The target was a STAS domain-containing protein.

Target sequence: MNSFVVVRLDGAALVWTDWTLNGTVAPELYRVLQELLDTGAKPVVIDLVEVPSIDSSAVAVLAAAAVRAGQLGFGLELRLPGGHAIPVRDAAQLRSALMLAYPTAA

Starting minibinder sequence: LEEVNRGGKMSPRDRRRVRRFLRRFLRDLFADVPGVSDETIERLVDALMRRIRVYDPSPNILRFEVDISRKEALAALKAILRERR

All structures and effects of replacements were inferred from computational predictions, not measured.

## Variant 1: D14N, R20I, R63K

D14N, R20I and R63K together ranked lower than the starting design, which remained the parent sequence. In the binder's first helix, Ile20 lost arginine's salt bridges to target Asp18 and Glu50. In its second strand, Lys63 still paired with target Glu28 but no longer reached Phe4 or Val32. Either loss could have contributed.

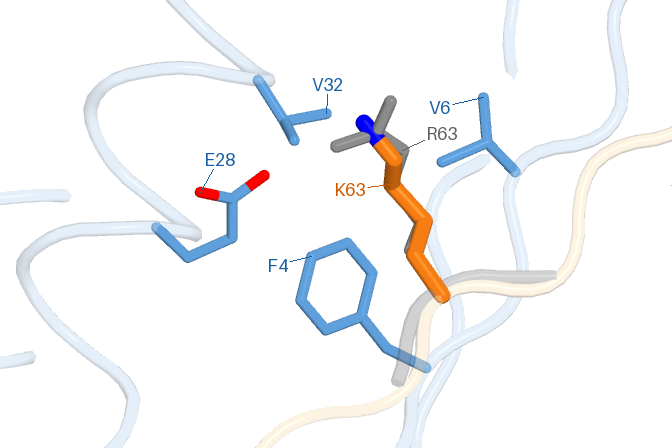
R63K with target Phe4, Val6, Glu28 and Val32 (old side chain gray, new orange, target blue). Here and below, any dashes link polar atoms that lie close in one sampled model; only those that persist from model to model count as bonds in the text.

## Variant 2: R50A, R53K, F64Y

R50A, R53K and F64Y were predicted to be tolerated, but were not kept. Binder positions 50 and 53 had no lasting target contact before or after. Tyr64, like phenylalanine, lay against target Ser3 and Val5 and formed strand-pairing backbone hydrogen bonds with Phe4 and Val6.

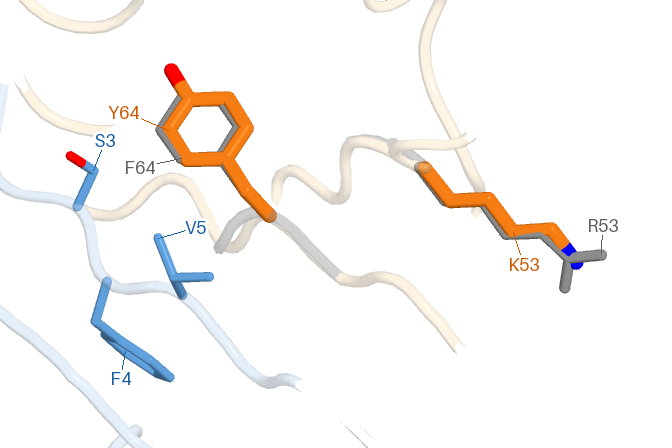
F64Y and R53K with target Ser3, Phe4 and Val5.

## Variant 3: I61K, L62W, E65Y

The second-strand replacements I61K, L62W and E65Y came out far behind in the prediction. Ile61 had rested against target Phe4, Thr24, Val25 and Glu28; lysine gave this up and brought a probably repulsive charge near target Arg31. Trp62 lost contact with target Met1, while Tyr65 stayed on Val6.

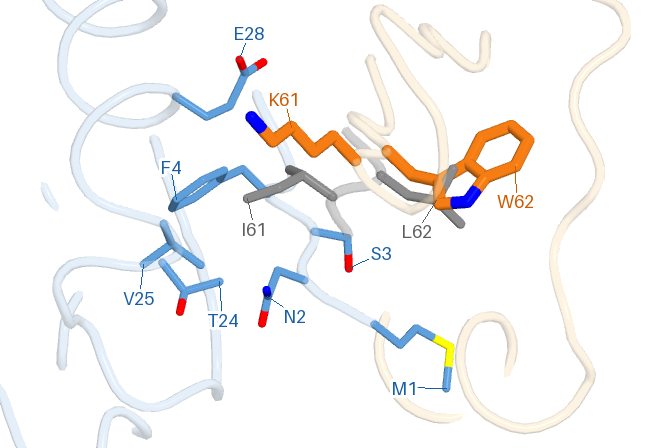
L62W and I61K with target Met1, Phe4, Thr24, Val25 and Glu28.

## Variant 4: S58G, I61S, F64Y

The predicted effect of S58G, I61S and F64Y was positive, and all three entered the parent sequence. Ser61 stayed against target Phe4 and added hydrogen bonds to Asn2 and Glu28, which isoleucine's side chain cannot form. In the preceding binder loop, Gly58 only grazed the target, but Pro57 gained contacts with target Arg31 and Val32. Since F64Y had appeared in a neutral variant, the other two were the likelier contributors.

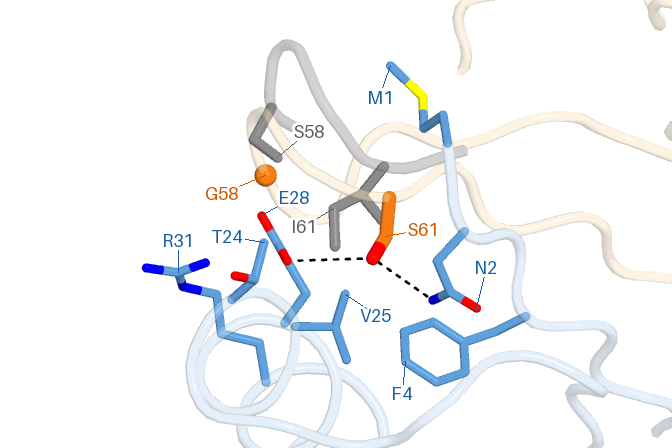
I61S and S58G with target Asn2, Phe4, Glu28 and Arg31.

## Variant 5: P57L, N60D, E65A

P57L, N60D and E65A ranked lower than the new parent sequence. Leu57 reached target Phe4 but lost the backbone hydrogen bond to Arg31. Asp60 traded bonds with target Thr24 and Glu28 for backbone pairing with Asn2, and Ala65 lost a salt bridge to target Arg8. These polar losses may have outweighed the gains.

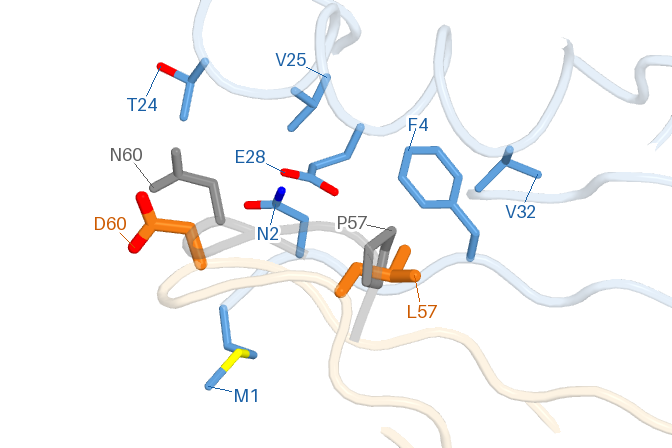
N60D and P57L with target Asn2, Phe4, Thr24 and Glu28.

## Variant 6: V18I, R20N, G58Q

V18I, R20N and G58Q were predicted to be strongly damaging. Ile18 still met target Val5, and Gln58 remained peripheral. The clearest loss was at binder position 20, where short, neutral asparagine could not replace the salt bridges to target Asp18 and Glu50.

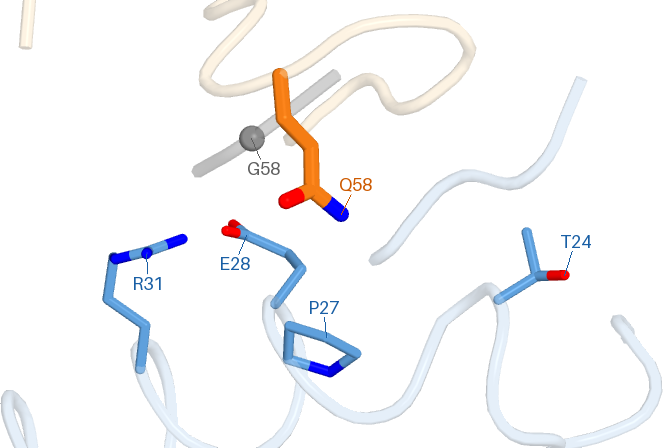
G58Q with target Thr24, Pro27, Glu28 and Arg31.

## Variant 7: P57Y, L62N, S69P

With P57Y, L62N and S69P, the design ranked far lower. Tyr57 added contacts with target Phe4 and Arg31, Asn62 preserved the strand pairing, and Pro69 only brushed target Leu9. These contacts did not explain the drop, though binder Phe25 and Arg70 both lost touch with target Leu9.

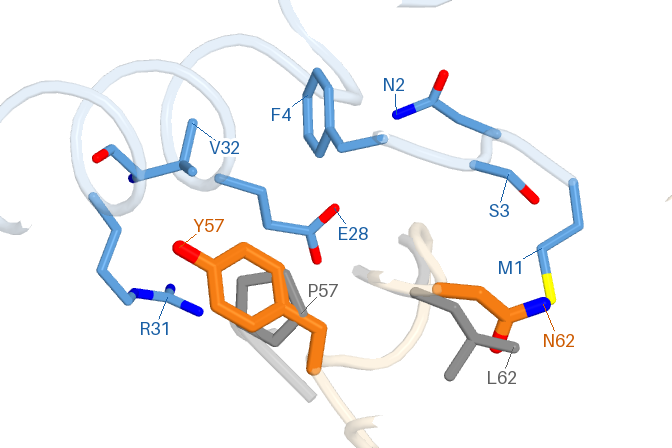
P57Y and L62N with target Asn2, Phe4, Arg31 and Val32.

## Variant 8: R20V, Y64M, V66F

R20V, Y64M and V66F had a large negative predicted effect. Met64 and Phe66 retained their predecessors' contacts. Val20 lost the salt bridges to target Asp18 and Glu50, and binder Arg24 also let go of Glu50, again suggesting that this acidic patch needed a positive partner.

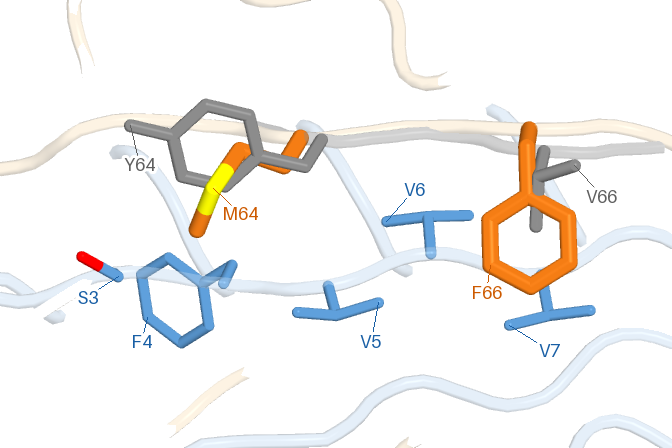
Y64M and V66F with target Ser3 through Val7.

## Variant 9: F25V, N60H, S61A

F25V, N60H and S61A came out level with the parent sequence, which was retained. Val25 kept target Val7 but lost Leu9, and His60 stayed beside target Thr24 and Glu28. Ala61 fitted against target Asn2, Phe4 and Glu28 without serine's hydrogen bonds, so small size may have mattered more than the hydroxyl.

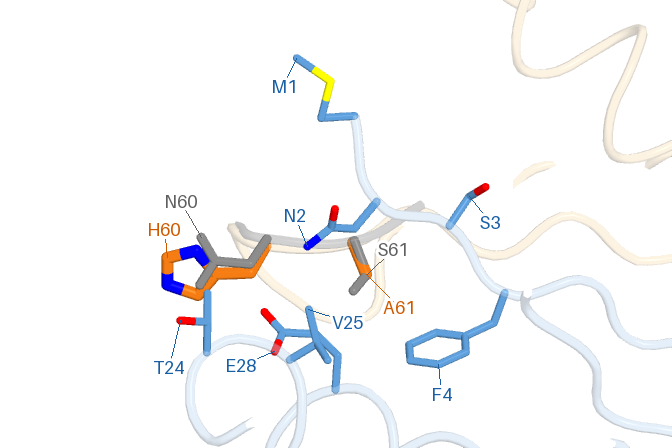
S61A and N60H with target Asn2, Phe4, Thr24 and Glu28.

## Variant 10: D14N, L62E, D67S

The predicted effect of D14N, L62E and D67S was neutral, and none was carried forward. Asn14 lost a hydrogen bond to target Ser3, and Ser67 largely withdrew from target Arg8. Glu62 kept the bonds to target Asn2 and Phe4, which involve only backbone atoms.

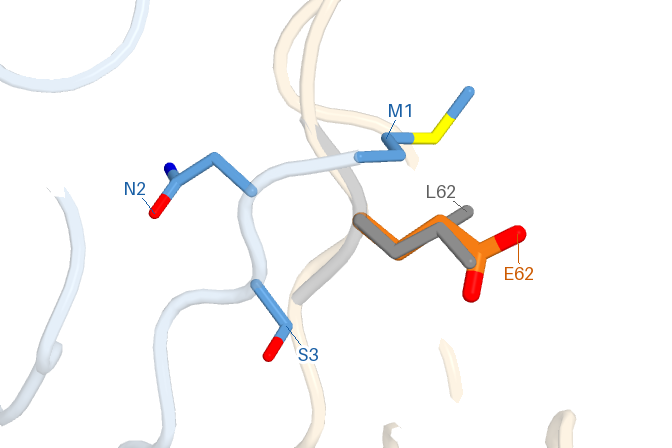
L62E with target Met1, Asn2 and Ser3.

## Variant 11: R17L, F25Y, Y64H

R17L, F25Y and Y64H fell far behind in the prediction. In the first helix, Leu17 exchanged a salt bridge to target Asp18 and a hydrogen bond to Ser3 for nonpolar contact with Trp16. Tyr25 lost target Leu9, and His64 lost target Ser3, leaving several possible causes.

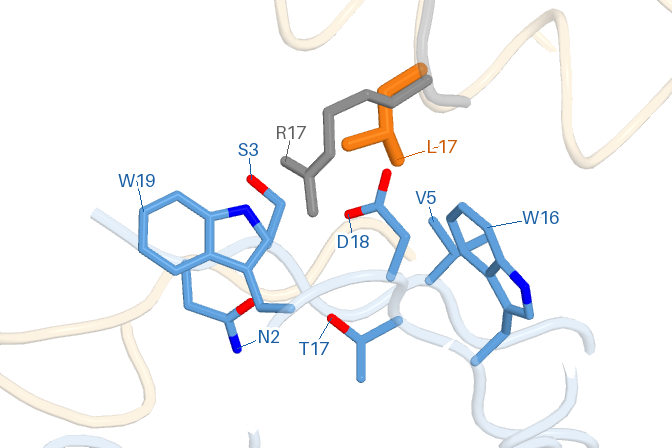
R17L with target Ser3, Trp16 and Asp18.

## Variant 12: R13I, D14S, L62R

R13I, D14S and L62R ranked about the same as the parent sequence and were not adopted. Binder Arg13 had hardly reached the target. Ser14 lost the hydrogen bond to target Ser3, and Arg62 left target Met1 while preserving the strand pairing, so both lost contacts appeared dispensable.

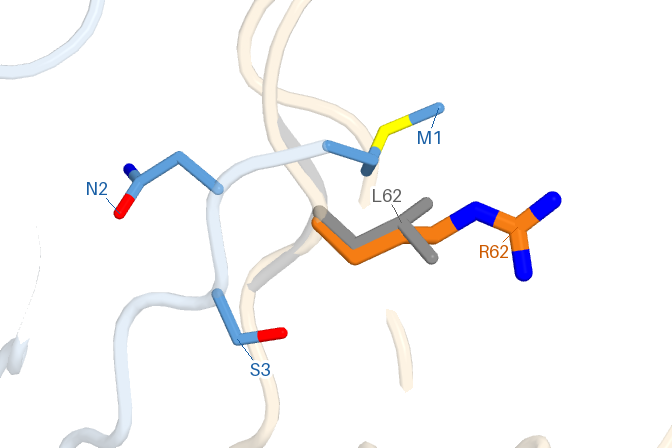
L62R with target Met1, Asn2 and Ser3.

## Variant 13: E2R, F21V, R63M

E2R, F21V and R63M were predicted to be advantageous and joined the parent sequence. Met63 gave up a salt bridge to target Glu35 but added Phe4 to its contacts with Val6 and Val32, plausibly suiting this hydrophobic patch. The smaller Val21 kept target Val5 and Trp16 while losing Val7 and Leu14. Binder Arg2 made no lasting contact, although neighboring Leu1 settled against target Val32 and Glu35. No single replacement could be credited.

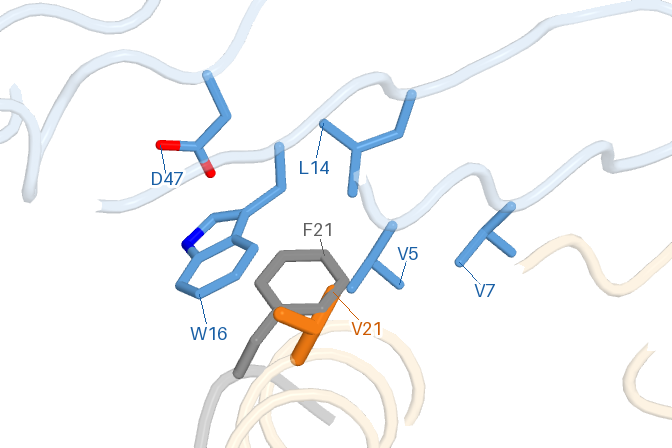
F21V with target Val5, Val7, Leu14 and Trp16.

## Variant 14: S61N, Y64K, E65D

S61N, Y64K and E65D ranked far below the updated parent sequence. Previously, Ser61 had bonded to target Asn2 and Glu28, Tyr64 had lain against target Ser3, and Glu65 had paired with target Arg8. The variant could not be placed reliably on the target, so its contacts were unknown.

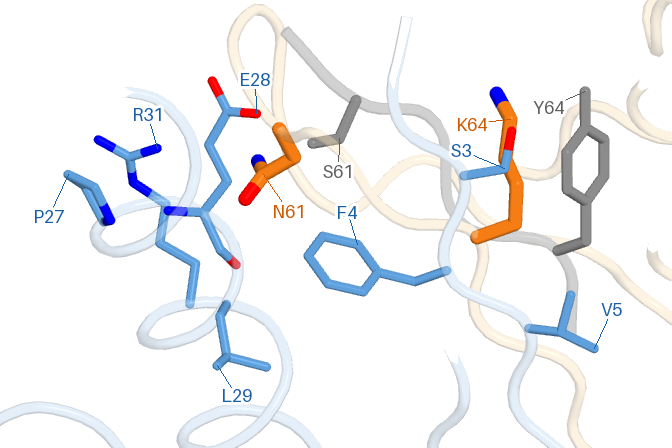
S61N and Y64K laid onto the parent sequence's pose, with target Ser3, Phe4, Glu28 and Arg31.

## Variant 15: L22I, P57K, S61P

For L22I, P57K and S61P, the predicted effect was strongly negative. Binder position 22 had little contact to lose. Lys57 replaced proline's fit against target Phe4, Glu28 and Val32 with a salt bridge to Glu35. Pro61, lacking both a hydroxyl and a backbone NH, lost serine's hydrogen bonds and may have distorted the start of the strand.

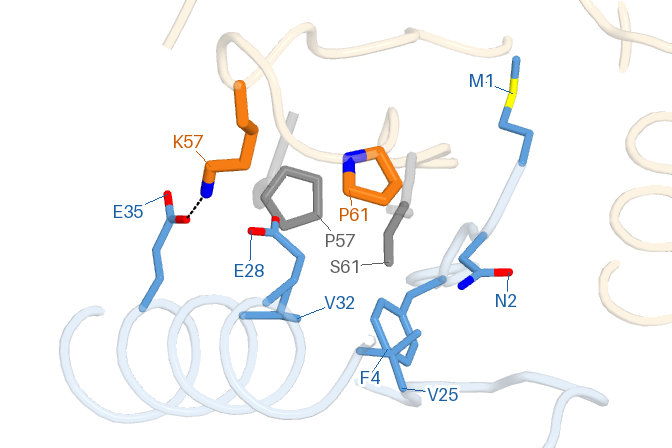
S61P and P57K with target Asn2, Phe4, Glu28, Val32 and Glu35.

## Variant 16: V21Y, L22V, M63L

V21Y, L22V and M63L were tolerated in the prediction, leaving the parent sequence unchanged. Tyr21 met target Val5 and Trp16 as valine had, and Val22 stayed off the interface. Leu63 lost target Val32 but still covered Phe4 and Val6, consistent with a preference for nonpolar side chains there.

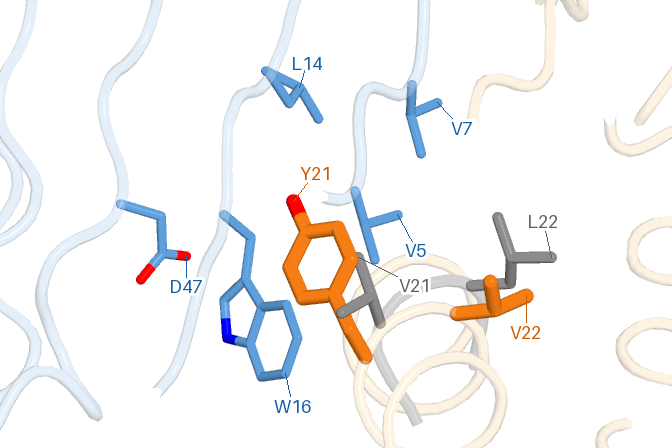
V21Y and L22V with target Val5, Val7, Leu14 and Trp16.

## Variant 17: L1P, D28F, M63Q

The prediction put L1P, D28F and M63Q far behind. Pro1 lost contact with target Val32 and Glu35, and binder Phe28 could not keep aspartate's salt bridge to target Arg79. Gln63, near methionine in size but polar, retained only target Val6. Any of these losses could have mattered.

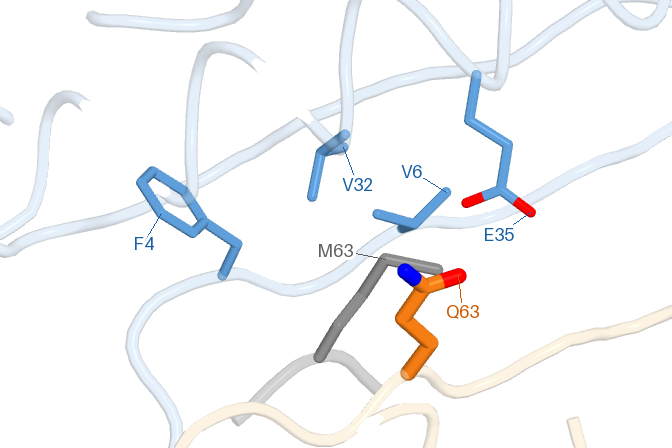
M63Q with target Phe4, Val6, Val32 and Glu35.

## Variant 18: G58S, N60G, S61N

G58S, N60G and S61N ranked lower. Ser58 gained a hydrogen bond to target Glu28, but Gly60 and Asn61 lost theirs. Asn61 and binder Pro57 also left target Phe4, suggesting that the altered loop and larger residue 61 fitted less closely.

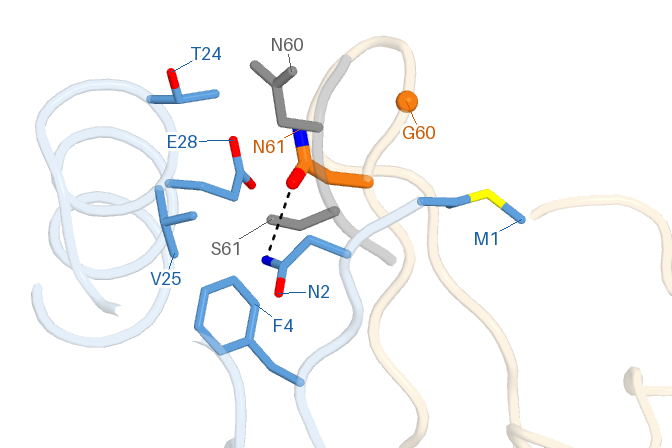
S61N and N60G with target Asn2, Phe4, Thr24 and Glu28.

## Final design

Variant 13 was the best overall and ranked far higher than the start, with a confidently predicted interface. It carried E2R, F21V, S58G, I61S, R63M and F64Y.

Final sequence: LREVNRGGKMSPRDRRRVRRVLRRFLRDLFADVPGVSDETIERLVDALMRRIRVYDPGPNSLMYEVDISRKEALAALKAILRERR

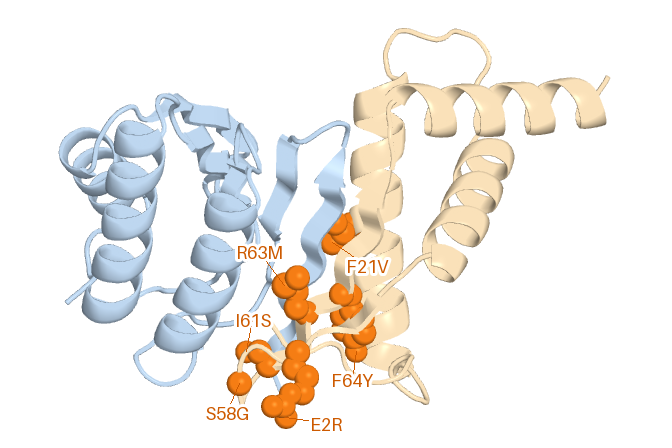
The final complex, with the target pale blue, the binder pale orange and side chains differing from the start as orange spheres.

## What the predictions favored

Because replacements came in groups, these preferences remained inferences. The predictions favored a binder strand pairing through the backbones of positions 62, 64, 66 and 68 with target Asn2 to Asp10. Along it, they favored small serine or alanine at 61, nonpolar methionine or leucine at 63 over target Phe4 and Val6, tyrosine or phenylalanine at 64, and glutamate at 65 near target Arg8. Proline suited loop position 57, against the target helix.

On the binder's first helix, the favored pattern was complementary charge: Arg17, Arg20 and Arg24 facing target Asp18, Glu50 and Asp47, and Asp28 facing target Arg79. Binder positions 21 and 25 covered hydrophobic target residues with either valine or an aromatic ring, while 14 and 62 accepted several side chains.

The changes to avoid, seen only in lower-ranking variants, included removing binder Arg17 or Arg20, replacing Pro57 or Glu65, and placing lysine, asparagine or proline at 61, lysine or glutamine at 63, or methionine, histidine or lysine at 64.